The target was an HPr family phosphocarrier protein from bacteria. Its binding site combined exposed loops with neighbouring strands and helices, presenting both hydrophobic and charged side chains to the binder, a nanobody of 120 residues.

Target sequence: MNTRLTVNLNDFAKARKFSNETSKFLSEIDVIRGRYVVDGKSALGILTIDLSKPVDVEIHSSDPYEIKRFNDIMGEFV

Starting nanobody sequence: QVQLQESGGGLVQAGGSLRLSCAASGSTLRDYRVGWYRQAPGKEREFVAGIKVDGSTNYADSVKGRFTISRDNDTVYLQMNSLKPEDTAVYYCAAAFAGVRKRRPHELYWGQGTQVTVSS

Predicted complex (target, then binder):
Amino acid sequence: MNTRLTVNLNDFAKARKFSNETSKFLSEIDVIRGRYVVDGKSALGILTIDLSKPVDVEIHSSDPYEIKRFNDIMGEFV
Amino acid sequence: QVQLQESGGGLVQAGGSLRLSCAASGSTLRDYRVGWYRQAPGKEREFVAGIKVDGSTNYADSVKGRFTISRDNDTVYLQMNSLKPEDTAVYYCAAAFAGVRKRRPHELYWGQGTQVTVSS
């Protein structure tokens, strides 16, 4: 199980759905593109980055239930 | 370290209501994102509702319109209305630090759970 995944958020509907799902996690989630890091729970923040290419998403958690749920839910966007 | 204690569970008839509470032992939840999760026998633990420090909320689709999460500085509540037998589960409170980033705590803190049983 991974704490960092590469996802495709290449349209507005996917980006909105993504931020809705990440908002259901208590742990911090980052969206990462190169050296830029934005709050993965902020729809406005996510839209500031170039989403035409894949981005990384990372959960900051050591809780096994959170990490499993993260992998399961983020699989839709991989 | 944060130690969480749930209360308010019990047996209730379908259509009834319960109010769950979650408090930290000797501390406040002021700087924590707090949520409720539930686990029925033989099923995976699932998200129910969450509340951020600023009071913004999120709900699982299965409970929207029936459950309301709320908070004060010390306690987080889950008001559960129009209960159904499928809401039967152990309900867990969980908390994650959301304050100023001097350190990154990577752990969720979990309560021990409170049983909710909805009979038909």

The site included the target's stretch from Ser23 to Asp30, the nearby Asp39 and Lys41, and a second stretch from His60 to Arg69. Residues are numbered sequentially along each chain, not by an antibody scheme. All structures and changes in binding came from computation, and none was measured. Each mutant was made from, and compared with, the best design so far, called the parent.

The first mutant had phenylalanine in place of Arg33 in CDR1 and asparagine in place of Leu108 in CDR3. Both original residues lay against target Leu26, with Arg33 also hydrogen-bonding to its backbone and Leu108 reaching target Asp63 and Glu66. Predicted binding was greatly reduced, and the complex could not be modelled reliably. Either edit could have been responsible.

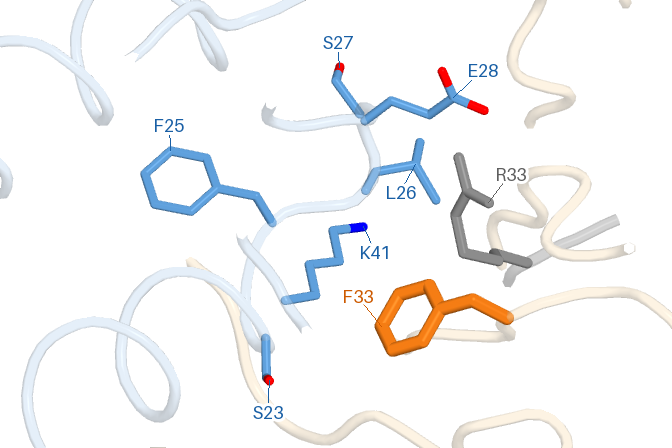
Phenylalanine (orange) in place of Arg33 (gray), with target residues including Leu26, Glu28 and Lys41 in blue. These views use one predicted model apiece and draw its polar contacts as dashes; the discussion ignores those that don't recur across predictions.

Tyrosine in place of Gly35 in CDR1 was paired with lysine in place of Arg101 in CDR3. The glycine had only grazed target Leu26, whereas the arginine formed salt bridges with target Glu28 and Asp30. Computed binding went down sharply, leaving no dependable arrangement of the chains. Crowding by the ring and weakened salt bridges were both possible causes.

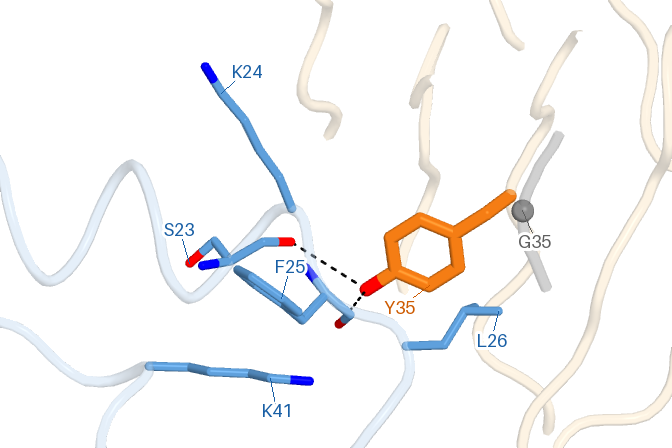
Tyrosine in place of Gly35, near target Lys24, Phe25 and Leu26.

Glycine in place of Leu108 removed the side chain that rested on target Leu26, Asp63 and Glu66. This mutant scored far below the parent and had no convincing binding mode. The leucine probably supplied important nonpolar packing, although glycine may also have loosened the loop.

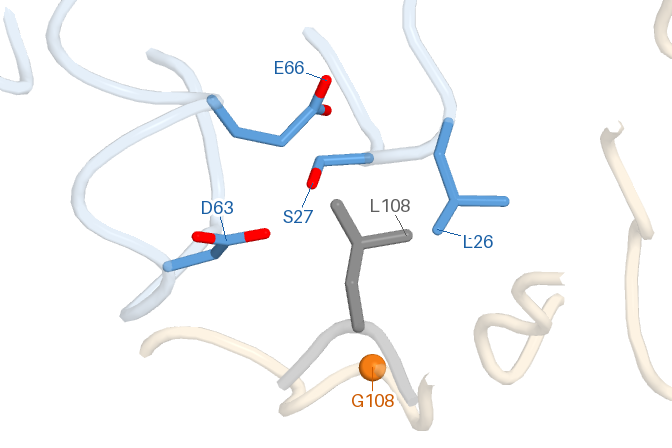
Glycine in place of Leu108, near target Leu26, Asp63 and Glu66.

In CDR2, alanine was put in place of Asn58, which lay against target Ser23. Predicted binding was improved, and this mutant became the parent. Alanine kept the same contact, so the contacts did not explain the gain; perhaps a methyl group was easier to accommodate than a polar amide.

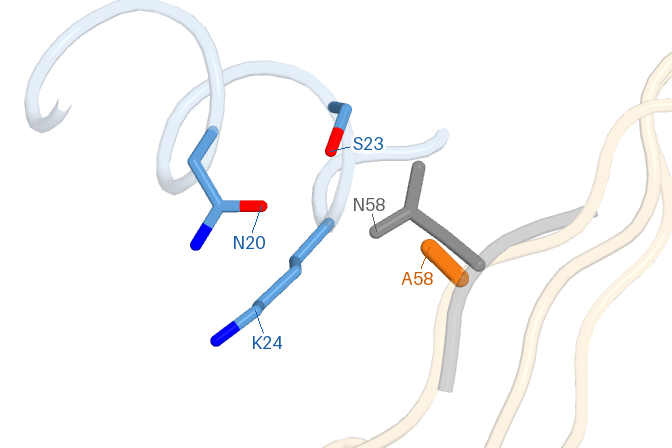
Alanine in place of Asn58, near target Asn20, Ser23 and Lys24.

The next mutant carried leucine in place of His106 and proline in place of Leu108. These CDR3 residues had touched, respectively, target His60 and the target patch of Leu26, Asp63 and Glu66. It was expected to be a much weaker binder. With no trustworthy complex and both edits made together, this mutant alone could not locate the cause.

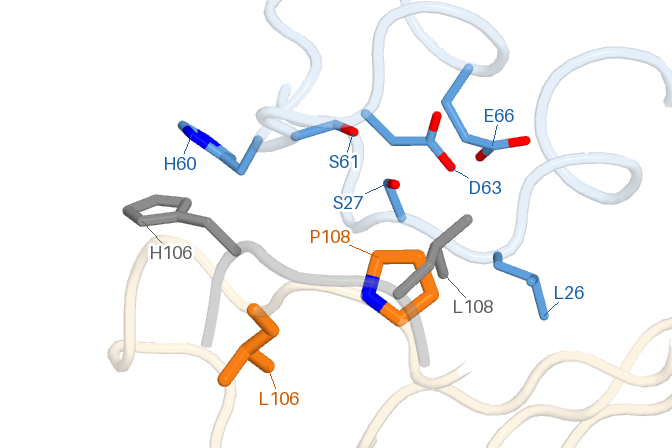
Leucine in place of His106 and proline in place of Leu108, near target Leu26, His60 and Asp63.

Valine in place of Gly35 added a branched, nonpolar side chain where the binder had just brushed target Leu26. Computed binding fell steeply, and the nanobody could not be placed with confidence. Valine branches close to the backbone, and its shape or lack of polarity may have suited the space poorly.

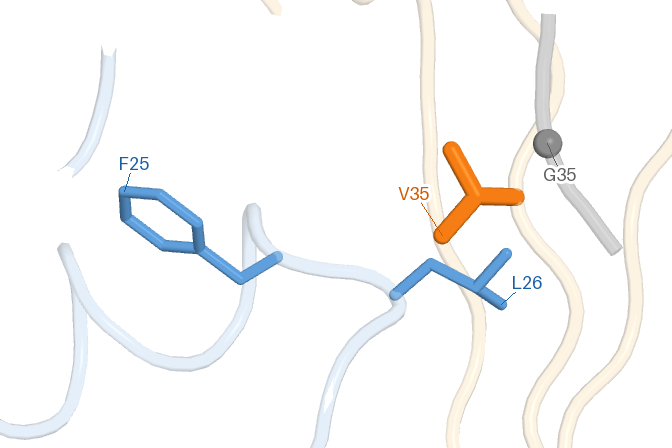
Valine in place of Gly35, near target Phe25 and Leu26.

Leucine in place of His106, the neighbour of target His60, was then tested alone. Predicted binding was essentially unchanged, and the parent was retained. Leu106 hydrogen-bonded through its backbone to target His60 and Ser62. Binder Pro105 gained contact with target Ser61 and Ser62, while binder Ala96 left target Leu26. The histidine ring therefore appeared dispensable.

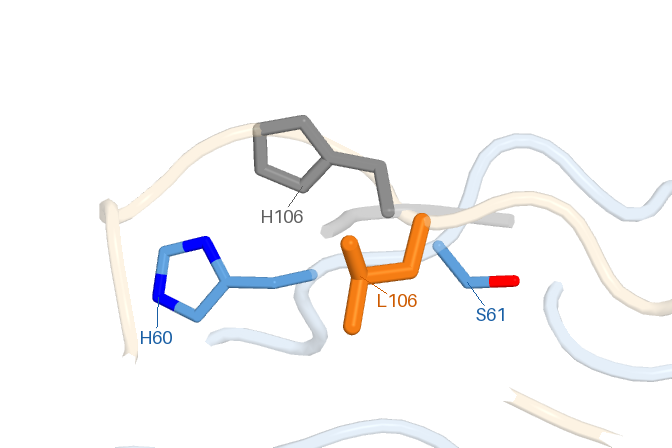
Leucine in place of His106, near target His60 and Ser61.

Alanine in place of Leu108 shortened the side chain facing target Leu26, Asp63 and Glu66. The mutant scored far below the parent, with no reliable bound structure. Because alanine lacks the unusual flexibility of glycine, lost packing became the likelier explanation for both results.

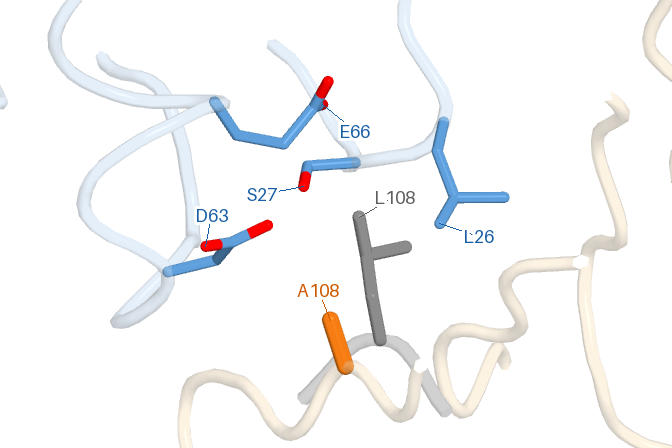
Alanine in place of Leu108, near target Leu26, Asp63 and Glu66.

Proline in place of Leu108, now on its own, altered the same contacts. Predicted binding was again greatly reduced and the interface left uncertain. This edit was thus sufficient to explain the loss seen when it accompanied Leu106. Proline constrains the backbone and, like glycine and alanine, probably could not fill the leucine's space.

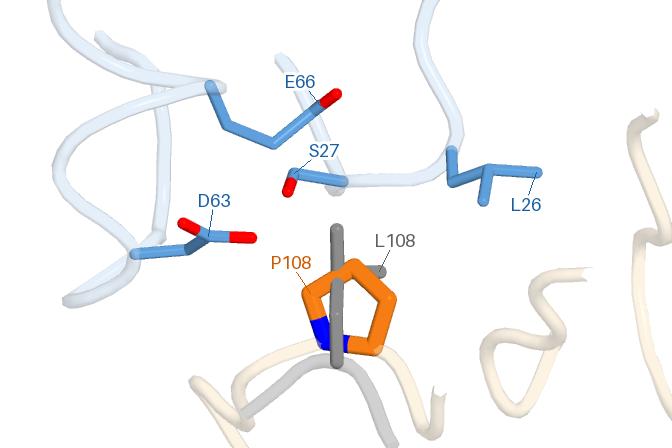
Proline in place of Leu108, near target Leu26, Ser27, Asp63 and Glu66.

Tryptophan in place of Arg33 came with methionine in place of Ala58. In this parent the arginine touched target Leu26, bonded to its backbone and formed a salt bridge with target Glu28, while the alanine met target Ser23. Computed binding went down markedly, and no credible complex emerged. Lost polar bonds or added bulk at either position could have contributed.

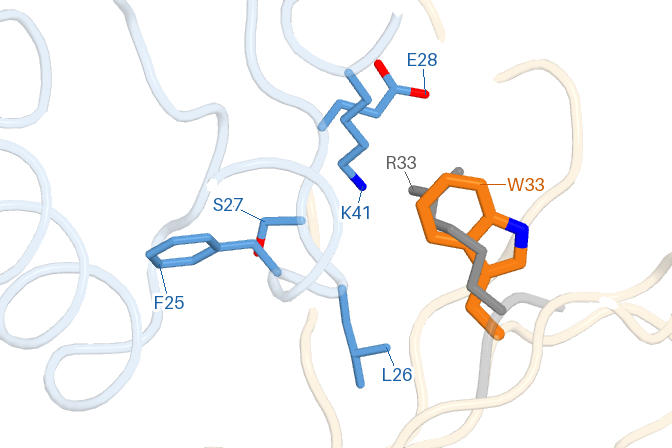
Tryptophan in place of Arg33, near target Leu26, Glu28 and Lys41.

Tryptophan in place of Tyr59 enlarged a CDR2 residue that scarcely reached target Lys24. The mutant scored about level with the parent and was not kept. Tryptophan made the same marginal contact, suggesting that this position lay too far out to matter much.

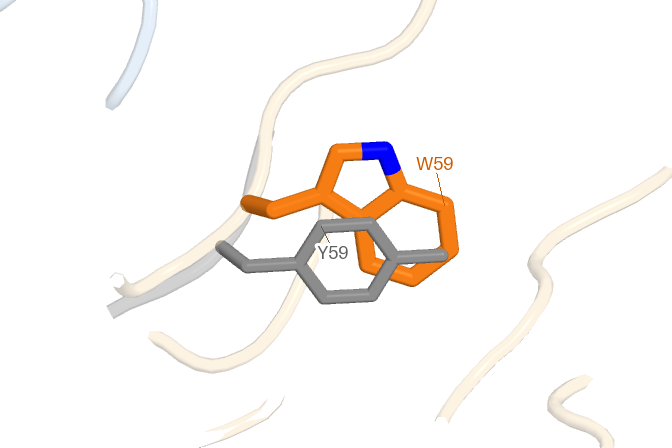
Tryptophan in place of Tyr59, with no target residue close enough to be drawn.

Aspartate in place of Gly35 introduced a negative charge at the edge of target Leu26. Predicted binding was improved, and the edit was carried forward. Asp35 sat against that leucine, and binder Arg33 moved its hydrogen bonding from the backbone of target Leu26 to that of Ser23 and Phe25. Framework Tyr37 shifted from target Leu26 to Tyr65. The carboxylate may have helped orient Arg33, as neither valine nor tyrosine could have done by charge.

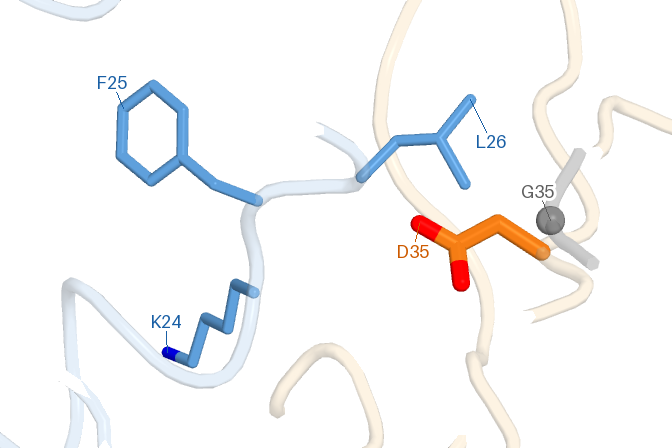
Aspartate in place of Gly35, near target Lys24, Phe25 and Leu26.

Leucine was next put in place of Arg33, which made those backbone bonds and touched target Leu26, but also lay near the positive charge of target Lys41. The mutant was expected to be a far weaker binder, and its docking was uncertain. Leucine's side chain cannot donate hydrogen bonds, a loss that apparently outweighed any relief from repulsion.

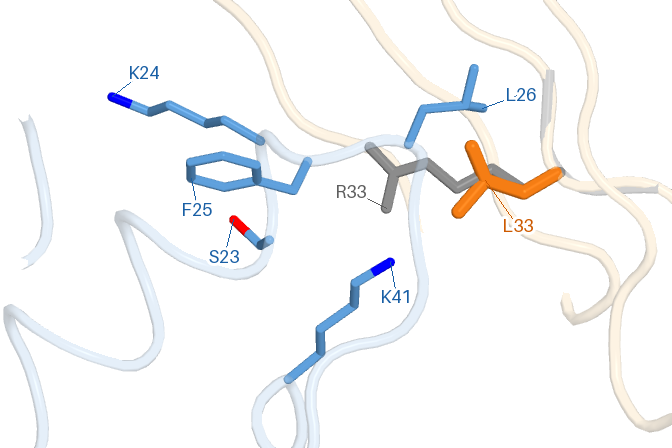
Leucine in place of Arg33, laid onto the parent's pose near target Ser23, Phe25, Leu26 and Lys41.

Within CDR3, arginine in place of Lys102 was combined with glutamine in place of His106. The lysine had no consistent partner, and the histidine by now only skimmed target His60 and Ser62. Computed binding went up greatly, and both edits passed into the parent. Arg102 formed a salt bridge with target Glu28. Gln106 lay against target Ser27 and Glu28 and hydrogen-bonded to the target backbone at Glu28 and His60, while binder Asp35 gained a bond to the backbone of target Leu26. Closer engagement around Glu28 was the likely reason, although neither edit could be credited separately.

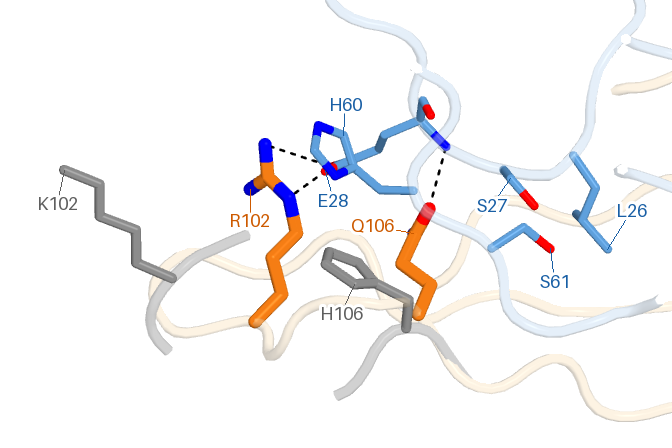
Arginine in place of Lys102 and glutamine in place of His106, near target Ser27, Glu28 and His60.

Leucine in place of Arg104 changed a CDR3 residue that formed salt bridges with target Glu28 and Asp30 and a hydrogen bond with target His60. Predicted binding was about the same, so the parent stood. Leu104 hardly reached His60, while framework Glu44 gained a salt bridge with target Lys68. That gain may have compensated, or the neighbouring binder arginines may have made Arg104 redundant.

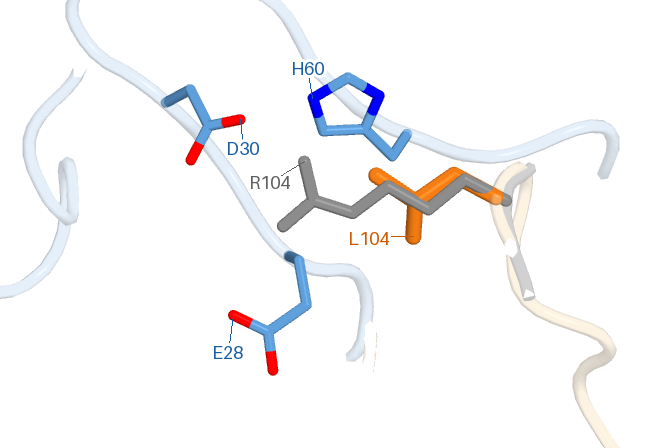
Leucine in place of Arg104, near target Glu28, Asp30 and His60.

Another mutant had tyrosine in place of both Arg33 and Pro105. The arginine had bonded to the target backbone at Ser23 and Phe25, and the CDR3 proline had rested on target Ser61 and Ser62. It scored far below the parent and gave no well-defined complex. The result resembled earlier uncharged replacements of Arg33, but losing the rigid proline might also have mattered.

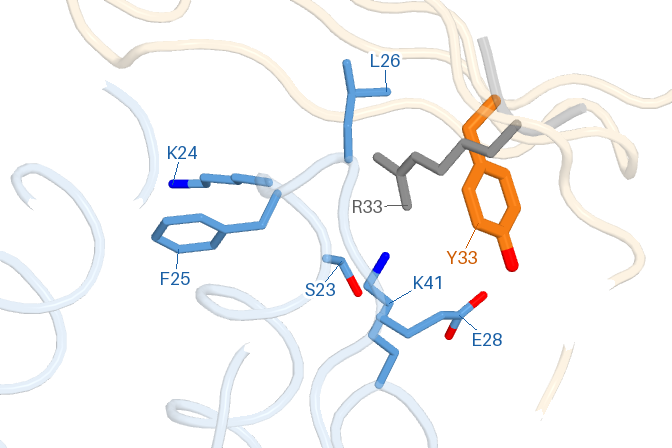
Tyrosine in place of Arg33, near target Ser23, Phe25 and Leu26.

Lysine in place of Arg33 was tried with arginine in place of Gln106. The old residues had engaged the target at Ser23, Phe25 and Leu26, and at Ser27, Glu28 and His60, respectively. Predicted binding was improved, making this the new parent. Lys33 preserved the backbone bonds and lay against target Phe25 and Leu26, while Arg106 formed a salt bridge with target Glu28. Binder Lys52 gained hydrogen bonds to target Ser23 and the backbone of Lys41, although binder Asp35 lost its hydrogen bond and Arg104 its salt bridges. Lysine was probably accepted because it remained a charged hydrogen-bond donor, but the gain could not be divided between the edits.

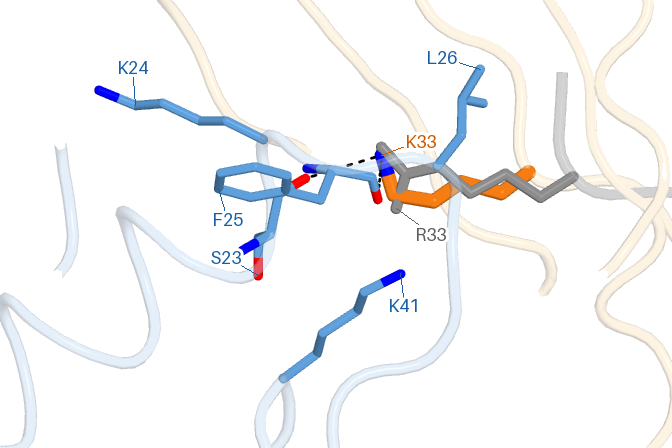
Lysine in place of Arg33, near target Ser23, Phe25, Leu26 and Lys41.

Phenylalanine was then put in place of Arg104, which now made only glancing contact with target Glu28 and His60. Computed binding went down. The ring scarcely met His60, and the backbone of binder Arg103 lost its hydrogen bond to Glu28. Since leucine had been tolerated in an earlier parent, disturbance of the loop by the ring seemed more likely than a strict need for charge.

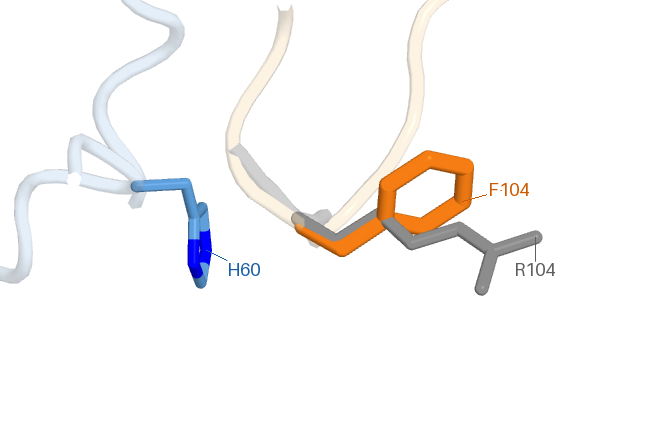
Phenylalanine in place of Arg104, near target His60.

Tyrosine in place of Arg102 altered a residue that, in this parent, bonded to target Glu28 through its own backbone. Predicted binding was effectively unchanged, and the edit was not adopted. Tyr102 kept that bond, which presumably depended little on the side chain.

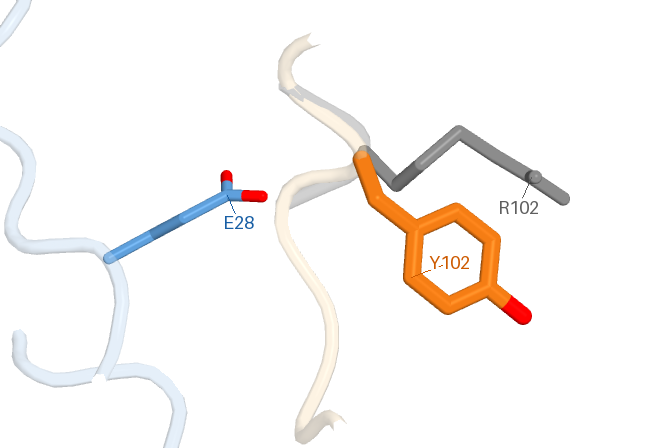
Tyrosine in place of Arg102, near target Glu28.

The best design overall therefore carried Lys33, Asp35, Ala58, Arg102 and Arg106. It was expected to be a much stronger binder than the starting nanobody, and its interface was modelled with confidence.

Final nanobody sequence: QVQLQESGGGLVQAGGSLRLSCAASGSTLRDYKVDWYRQAPGKEREFVAGIKVDGSTAYADSVKGRFTISRDNDTVYLQMNSLKPEDTAVYYCAAAFAGVRRRRPRELYWGQGTQVTVSS

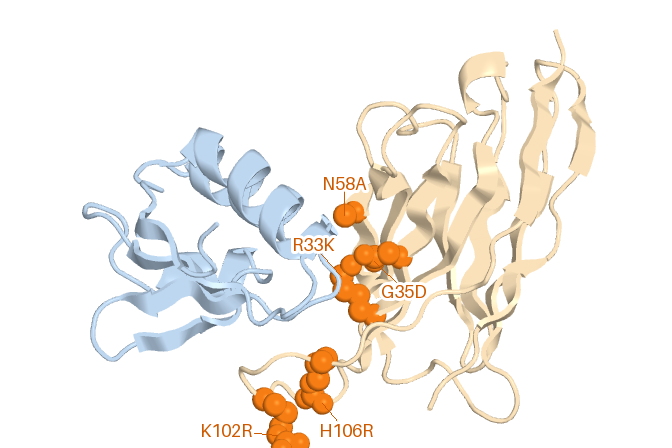
The final complex, with the target pale blue, the binder pale orange and the side chains that differ from the start as orange spheres.

Taken together, the predictions favoured a binder that surrounded target Leu26 and hydrogen-bonded to the adjacent backbone. On the binder, this meant leucine at position 108, a long, positively charged donor such as lysine or arginine at 33, and aspartate at 35. Alanine at 58 suited the contact with target Ser23, while framework Tyr37, Arg45 and Phe47 met target Arg69, Tyr65 and Lys24. The preferred CDR3 was rich in arginine, with Arg101, Arg103 and Arg106 forming salt bridges across the target's acidic patch of Glu28, Asp30 and Asp39, although binder positions 102, 104 and 106 each tolerated an uncharged replacement in some parent. The predictions argued most clearly against shortening binder Leu108, or placing leucine at 33 or valine at 35, and less strongly against phenylalanine at 104. Aromatic residues at 33 or 35 also fared badly, but were only ever tested alongside another edit.